Editing a minibinder against a C-GCAxxG-C-C family protein

The target is a C-GCAxxG-C-C family protein from Sporomusaceae, or possibly one domain of it.

Target sequence: MADAVQQWACERVHQCYWQNDWNCARTQLVLQCEAAQLSLPALWAEAMAGLHGAGGYGAQCGLVEGMLVFLGLQGAMSKESAEEISLRCRDFAAAFESRFGSLLCRKLRPQGFPEDGPSHACEMLTAQAVAFARQWLLAEKLQGKMD

Starting binder sequence: NDQEERLKALLAYIILIEKIADELIKKGKEEAKKTGNPELFKKIVEIVSAILEEFDEFFDEYLKR

Here is the predicted structure of the unmutated complex.
Amino acid sequence: MADAVQQWACERVHQCYWQNDWNCARTQLVLQCEAAQLSLPALWAEAMAGLHGAGGYGAQCGLVEGMLVFLGLQGAMSKESAEEISLRCRDFAAAFESRFGSLLCRKLRPQGFPEDGPSHACEMLTAQAVAFARQWLLAEKLQGKMD
Amino acid sequence: NDQEERLKALLAYIILIEKIADELIKKGKEEAKKTGNPELFKKIVEIVSAILEEFDEFFDEYLKR
């Protein structure tokens, strides 16, 4: 599963960046919805426009923001409480930080977000994060929660 | 066109595996509660994990390009 998810993420992220010209937050949200077969209205995807490190300020990574919005949408559709959604978001943020070293865009991408820069460097991190999020969701199911 | 078909197949494969895992976990939780045996759920998780490894091997041999 990990290899298949990584390959899918690599190819879809490439399309999102070069064909759709989307930022990391929108890319993460759209691809998680695609894999979960969750309907995503276009306005929700468009609302992600500023969530790439707070508009480029270098704050919280858009790959985290996009996943948090996905968890909120998924949880709302499954009638999870706000407390359950918040806990999942907290757990994901901790897992992301452990895997990638930081939640901050400026630390993950010290050269910023150049629109015409080397897309492969930014693209690879995005693909790894999208795949990681799918793996995290699966691991969450497998942790043996009875209640 | 070949790349697009491959990408669609890859996504369908991922979705199918995750749906299988979901259904097995759901059923395992239901049976563990019904029987009062939480060890049954642990066994289901082990089975699901083993199945996921077999799907990785299948992908490597037949679907990876």

All the structures here, and every gain, loss or tie in binding, are computed estimates rather than measurements.

The first round made L11R+A32N+D56R. The binder's Leu11 had rested against target Trp8, Glu34 and Ala35, and its Ala32 against target Met146. Its Asp56 had hydrogen-bonded to the backbone of target Met1 and Ala2. This variant was predicted to bind far less well than the starting design. It had no reliable pose. Adding charge at a nonpolar contact and removing a hydrogen-bond acceptor are both plausible causes.

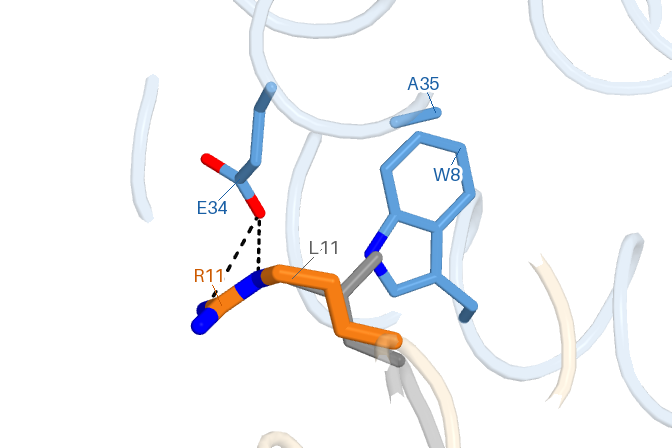
L11R beside target Trp8, Glu34 and Ala35, with the old side chain in gray, the new one in orange and the target's residues in blue. These views use one predicted model apiece and draw its polar contacts as dashes; only those that persist from model to model count as bonds in the text.

Round two tried F59V on the binder's second helix, where Phe59 had lain against target Asp3 and Ala4. With valine in place, predicted binding fell. Val59 kept Ala4 but lost Asp3, probably because a short, branched side chain covers less of the target's helix than a ring does.

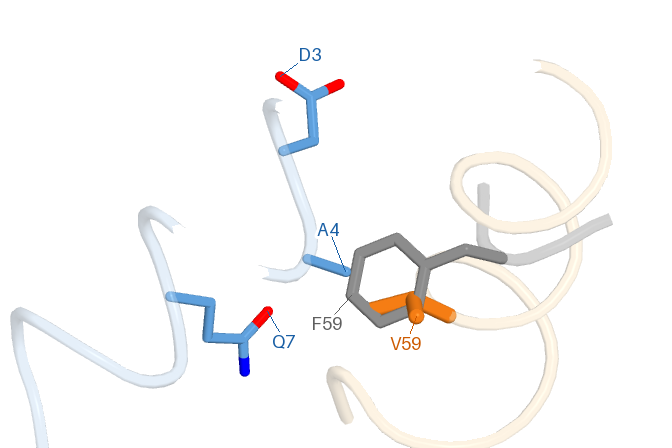
F59V near target Asp3, Ala4 and Gln7.

Round three paired S49V+F59K. The binder's Ser49 had only grazed target Leu142, while Phe59 covered target Asp3 and Ala4. The computed change in binding was a large decrease. No dependable pose emerged. Lysine might seem a good partner for Asp3, but it gives up the ring's flat surface, which may have mattered more. Val49 could also have contributed.

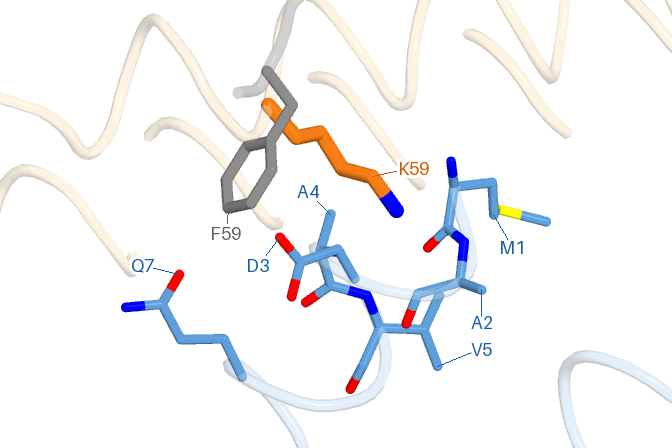
F59K, laid onto the earlier design's pose, beside target Met1 through Val5 and Gln7.

Round four combined R6E+L11A. The binder's Arg6 had a hydrogen bond to target Gln7 and a salt bridge to target Glu11, and Leu11 sat against target Trp8, Glu34 and Ala35. Of the two designs, the starting one was by far the better predicted binder. The variant could not be placed with confidence. Glu6 would likely repel Glu11, and Ala11 would leave a gap beside Trp8.

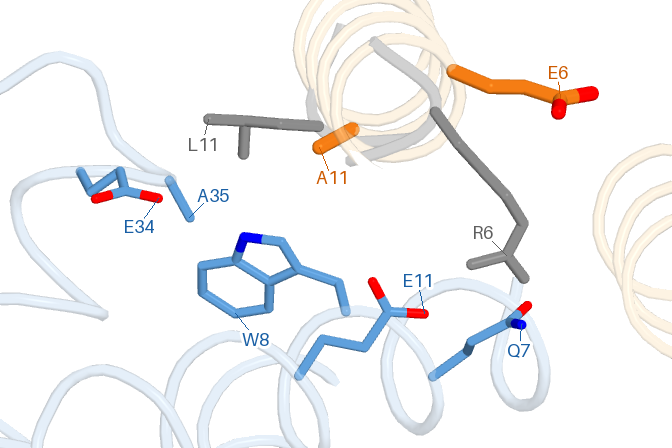
L11A and R6E, laid onto the earlier design's pose, with target Gln7, Trp8, Glu11, Glu34 and Ala35.

Round five made K27I+V45I. The binder's Lys27 had no lasting contact with the target, and Val45 touched target Leu142. The model suggested that binding was about unchanged. Ile27 stayed clear of the target, while Ile45 kept Leu142 and reached Gly144. Several contacts along the binder's first helix dropped away, perhaps offsetting that gain. Neither edit was kept.

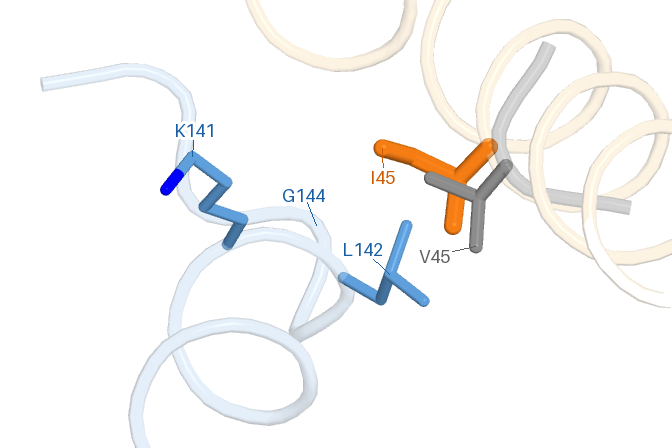
V45I beside target Lys141, Leu142 and Gly144.

Round six tested D2E, near the start of the binder's first helix, where Asp2 made no regular contact with the target. The variant outperformed the starting design in predicted binding and became the best design so far. Glu2 made no regular contact either, so the interface does not explain the gain.

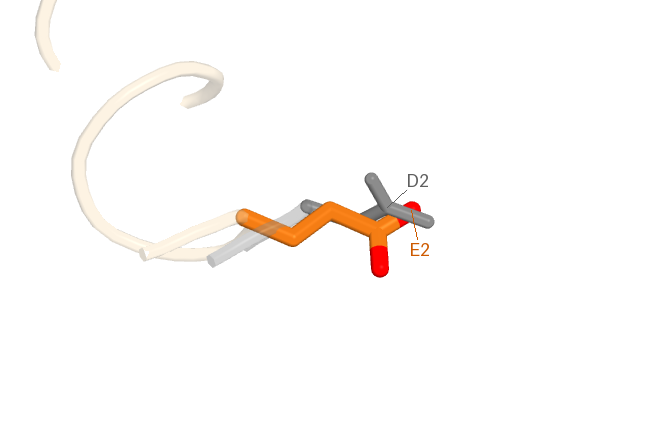
D2E, with no target residue close enough to be drawn.

Round seven tried E4D+I15R. The binder's Glu4 was not engaged with the target, and Ile15 leaned on target Gln37. With both edits in place, predicted binding stayed about level. Asp4 remained unengaged. Arg15 kept Gln37 and hydrogen-bonded to the backbone of target Glu34 and Ala35, but the binder's Lys19 lost its hydrogen bond to Gln37, and other contacts slipped. The changes may have cancelled out, and the pair was set aside.

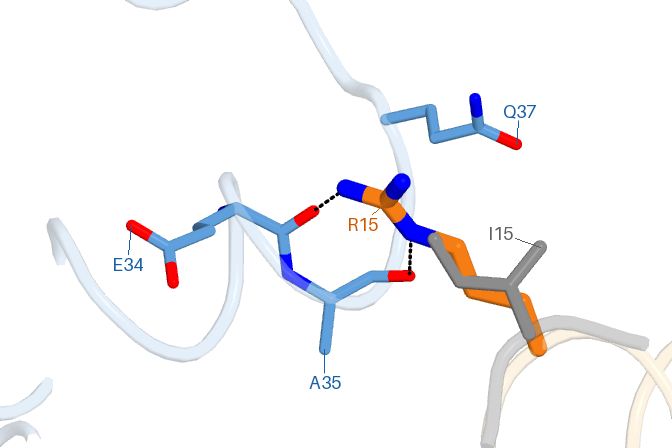
I15R beside target Glu34, Ala35 and Gln37.

Round eight made L10A+L11F+K33R. The binder's Leu10 had touched target Ala4, Gln7 and Trp8, Leu11 had its patch around target Trp8, and Lys33 lay against target Met146. The result was a steep drop in computed binding. There was no trustworthy pose to inspect. Phenylalanine is nonpolar but may be too bulky for Leu11's place, though the accompanying edits leave that uncertain.

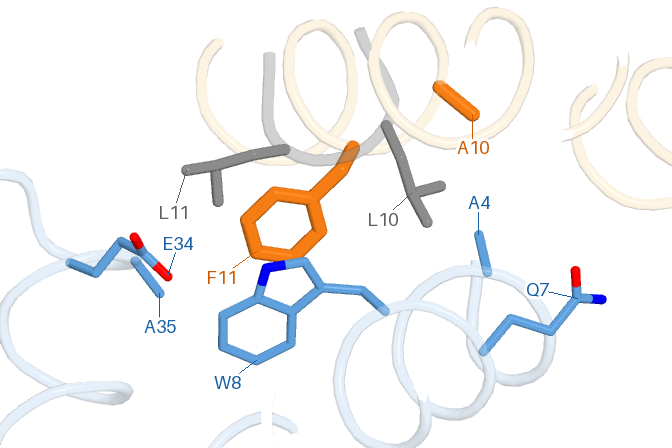
L11F and L10A with target Ala4, Gln7, Trp8, Glu34 and Ala35.

Round nine tested K29E. The binder's Lys29 had brushed Gly144, Lys145 and Met146 at the target's tail. Between this variant and the best design so far, predicted binding favored the latter. Glu29 settled against Met146 but formed no salt bridge with Lys145. Meanwhile the binder's Ile14 lost target Ala4 and its Val48 lost target Leu142, so the charge reversal may have shifted the wider fit.

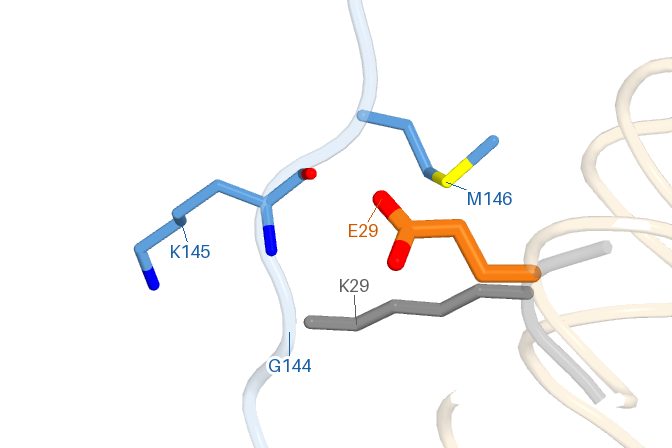
K29E beside target Gly144, Lys145 and Met146.

Round ten combined L10S+I25V+F41Y. The binder's Leu10 had met target Ala4, Gln7 and Trp8, Ile25 had met target Lys141 and Leu142, and Phe41 had met target Gly144 and Met146. The combination was expected to strengthen binding, and all three edits were carried forward. Ser10 gave up Trp8 and Val25 only skimmed its partners, while Tyr41 added Lys145. The binder's Gln3 also gained a hydrogen bond to target Glu11, and Val45 reached target Gly144. A closer hold on the tail may have helped, but no single edit can take the credit.

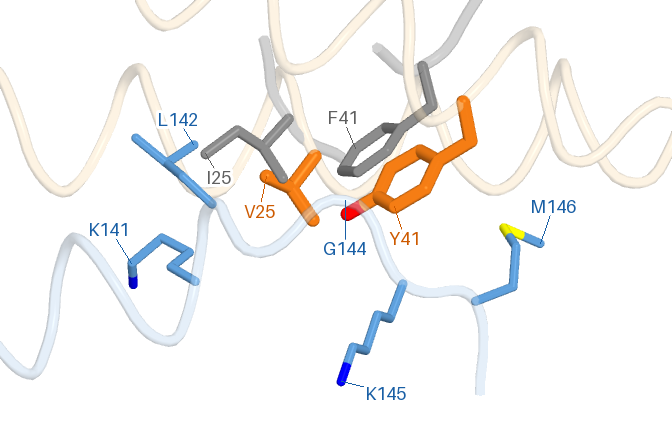
F41Y and I25V with target Lys141, Leu142, Gly144, Lys145 and Met146.

Round eleven made E18R+K19F+D60S. The binder's Glu18 had formed a salt bridge with target Arg134, Lys19 had hydrogen-bonded to target Gln37, and Asp60 had sat against the like-charged target Asp3. This variant fell far short of the best design so far in modelled binding. Its pose was unreliable. Arg18 would face another arginine and Phe19 could not keep the hydrogen bond, so any relief near Asp3 was presumably outweighed.

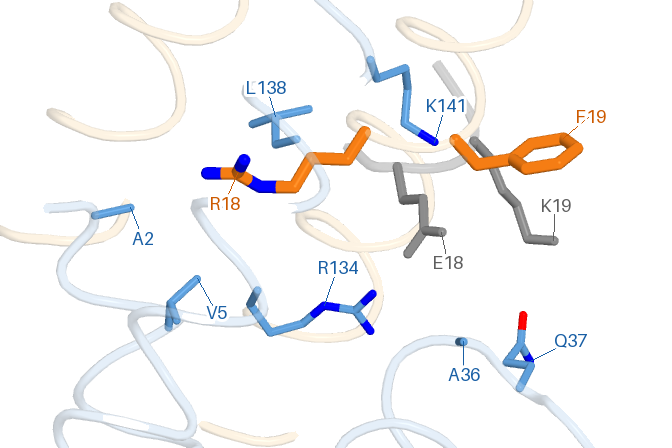
E18R and K19F, laid onto the earlier design's pose, near target Gln37, Arg134, Leu138 and Lys141.

Round twelve tried L11D+A32V. The binder's Leu11 now touched target Trp8 and Glu34, and Ala32 touched target Met146. With these edits, predicted binding fell sharply. Val32 kept Met146, while Asp11 hydrogen-bonded to Trp8 and formed a salt bridge with target Arg12. However, the binder's Leu7 lost Trp8 and its Gln3 lost the bond to target Glu11. The new polar contacts apparently could not replace leucine's close nonpolar fit.

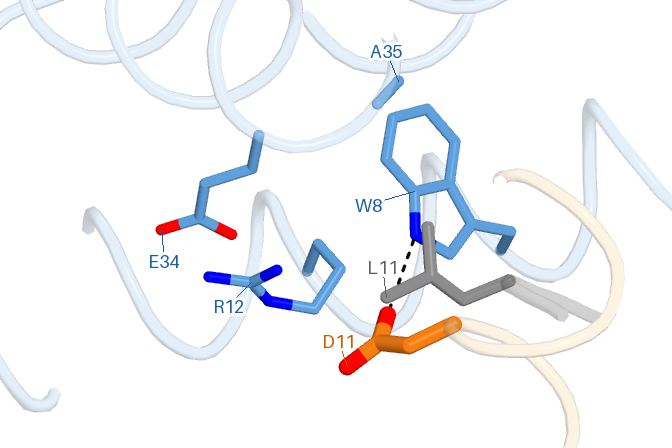
L11D with target Trp8, Arg12, Glu34 and Ala35.

Round thirteen tested Y13F, which removed just a hydroxyl group from the binder's Tyr13, a residue resting on target Ala4. The computed effect on binding was a large loss. The model no longer found a convincing pose. Tyr13 had shown no hydrogen bond to the target, so its contacts leave this result unexplained.

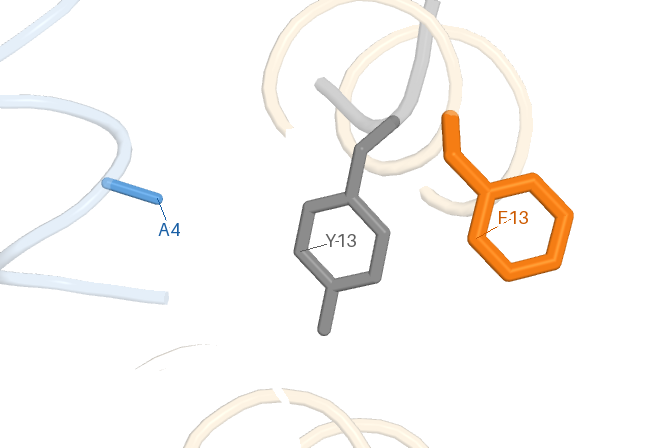
Y13F beside target Ala4.

Round fourteen tried D60M alone. The binder's Asp60 had pressed against target Asp3, with the negative charges close together. Compared with this variant, the best design so far was much the stronger predicted binder. Met60 touched Asp3 and Ala4, but at the far end the binder's Tyr41 lost target Gly144 and Lys145, and Val45 lost Gly144. The binder's Asp56 also ended up near Asp3. The edit may simply have moved the repulsion while loosening the hold on the tail.

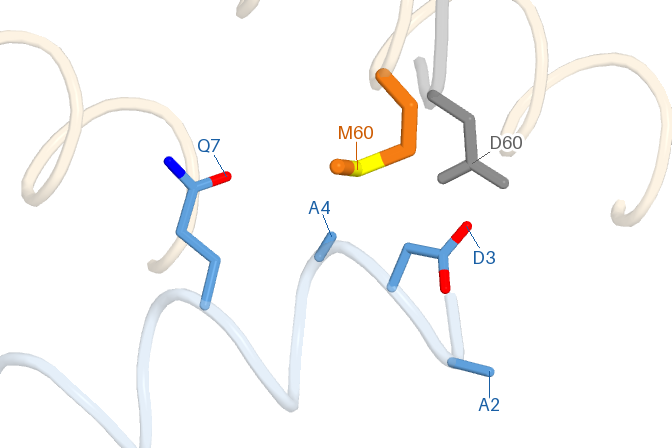
D60M with target Ala2, Asp3, Ala4 and Gln7.

Round fifteen returned to F59V, now in a design whose Phe59 touched only target Ala4. The edit was predicted to weaken binding greatly. This time no credible pose remained. Together with round two, this suggests that the ring supplies bulk that valine cannot, even when its contacts look modest.

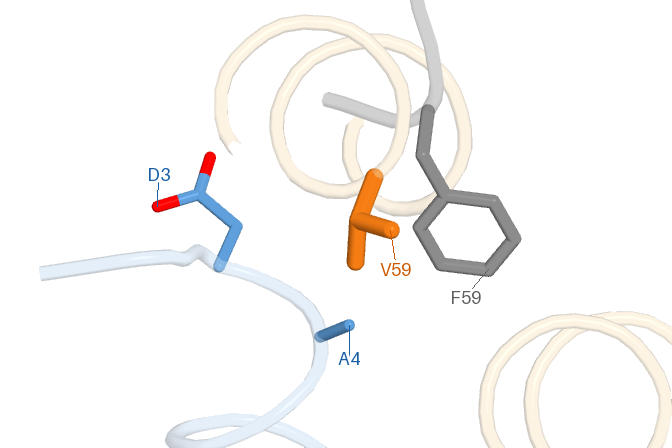
F59V, laid onto the earlier design's pose, beside target Asp3 and Ala4.

Round sixteen paired I15R+L24F. The binder's Ile15 lay against target Gln37, and Leu24 had no consistent target contact. This variant beat the best design so far in predicted binding and took its place. Arg15 kept Gln37 and hydrogen-bonded to the backbone of target Glu34, while Phe24 stayed off the interface. The binder's Lys19 again lost its bond to Gln37, but Leu11 regained target Ala35 and Ile14 reached target Met1 and Ala4. Arginine suits the exposed backbone carbonyls at a helix end. Still, I15R was part of a tie in round seven, so Phe24 or the changed background may have mattered.

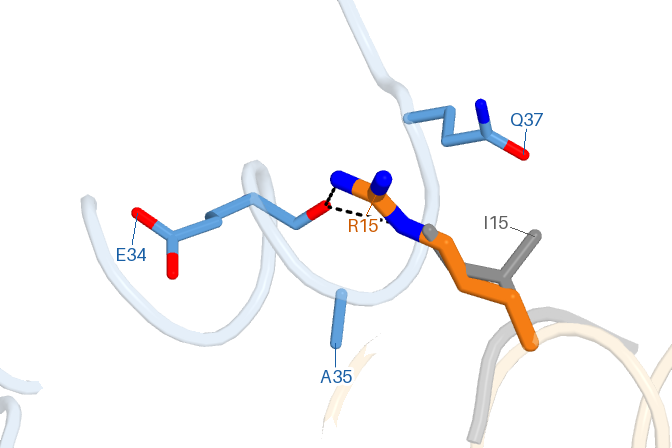
I15R with target Glu34, Ala35 and Gln37.

Round seventeen made L7I+V45I+D60M. The binder's Leu7 had lain across target Trp8, Glu11 and Arg12, Val45 had touched target Leu142 and Gly144, and Asp60 had adjoined target Asp3. With these edits in place, modelled binding declined. Ile7 lost Trp8, Ile45 lost Gly144, and Met60 stayed against Asp3. A salt bridge from the binder's Arg6 to Glu11 apparently did not compensate. Isoleucine branches nearer the backbone than leucine, which may have kept it from reaching the tryptophan.

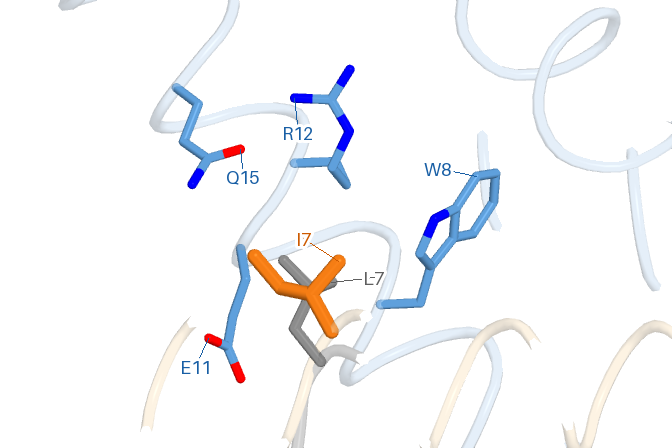
L7I beside target Trp8, Glu11, Arg12 and Gln15.

Round eighteen tried R6S+L7V+S49L. The binder's Arg6 had only light contact with target Gln7, as did Ser49 with target Leu142, while Leu7 spanned target Trp8, Glu11 and Arg12. Computed binding showed a large decrease. Ser6 hydrogen-bonded to Gln7 and Leu49 rested on Leu142, but Val7 missed Trp8, just as isoleucine had. The binder's Tyr41 also lost target Lys145, and Val45 lost target Gly144. Those losses probably outweighed the additions.

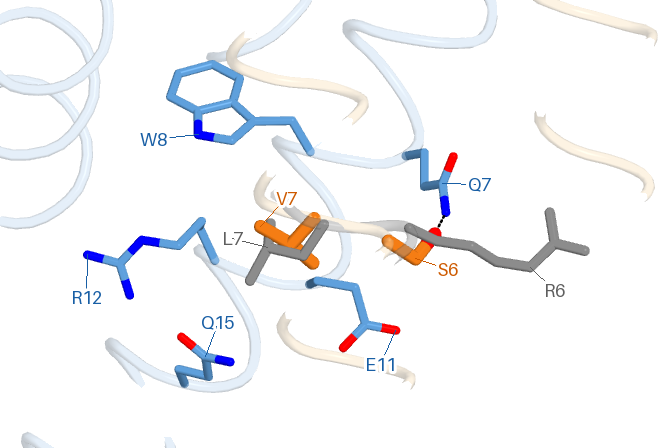
L7V and R6S with target Gln7, Trp8, Glu11, Arg12 and Gln15.

Round nineteen combined L7I+D60M, replacing the binder's Leu7 against target Trp8, Glu11 and Arg12, and its Asp60 against target Asp3. Of this variant and the best design so far, the latter was predicted to bind far better. Ile7 again missed Trp8, Met60 touched Asp3 and Ala4, and the binder's Ala32 lost target Met146. Round seventeen differed only by including V45I and suffered less, which suggests that Ile45 softened the loss in this setting.

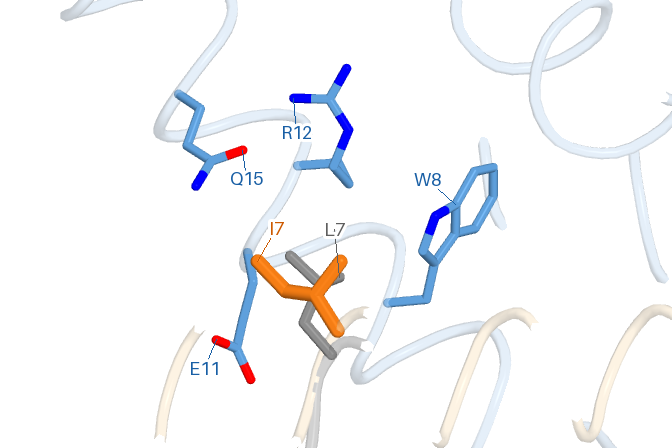
L7I with target Trp8, Glu11, Arg12 and Gln15.

The best design overall was the one from round sixteen, carrying D2E+L10S+I15R+L24F+I25V+F41Y. It was predicted to bind far better than the starting design, with a confidently modelled interface.

Final binder sequence: NEQEERLKASLAYIRLIEKIADEFVKKGKEEAKKTGNPELYKKIVEIVSAILEEFDEFFDEYLKR

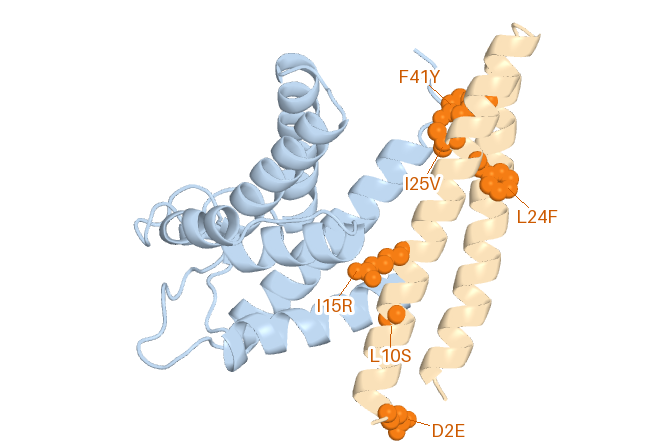
The whole final complex, with the target in pale blue, the binder in pale orange and the side chains that differ from the start as orange spheres.

For this target, the predictions favor nonpolar cover over its first helix. That means leucines at binder positions 7 and 11 against target Trp8, Ile14 across target Met1, Ala4, Val5 and Trp8, and the rings of Tyr13 and Phe59 over target Ala4. Binder position 10 can be as small as serine. At the target's tail, the favored design put Tyr41 along Gly144, Lys145 and Met146, Val45 against Leu142 and Gly144, and Lys29 and Ala32 beside Met146.

Around those patches, the predictions favor polar partners. The binder's Glu18 and Asp22 paired with target Arg134 and Lys141, and its Gln3 bonded to target Glu11. Its Arg15 and Asp56 bonded to the backbone of target Glu34 and Met1, respectively. These contacts were not tested one by one.

The predictions argue most directly against valine at binder position 59, phenylalanine at 13, glutamate at 29 and methionine at 60, each of which lost ground on its own. They also discourage isoleucine or valine at 7, arginine at 18, and charged, smaller or bulkier residues at 11, although those came only in combinations. A new contact or the removal of an apparent charge clash was worth little when the fit slipped elsewhere.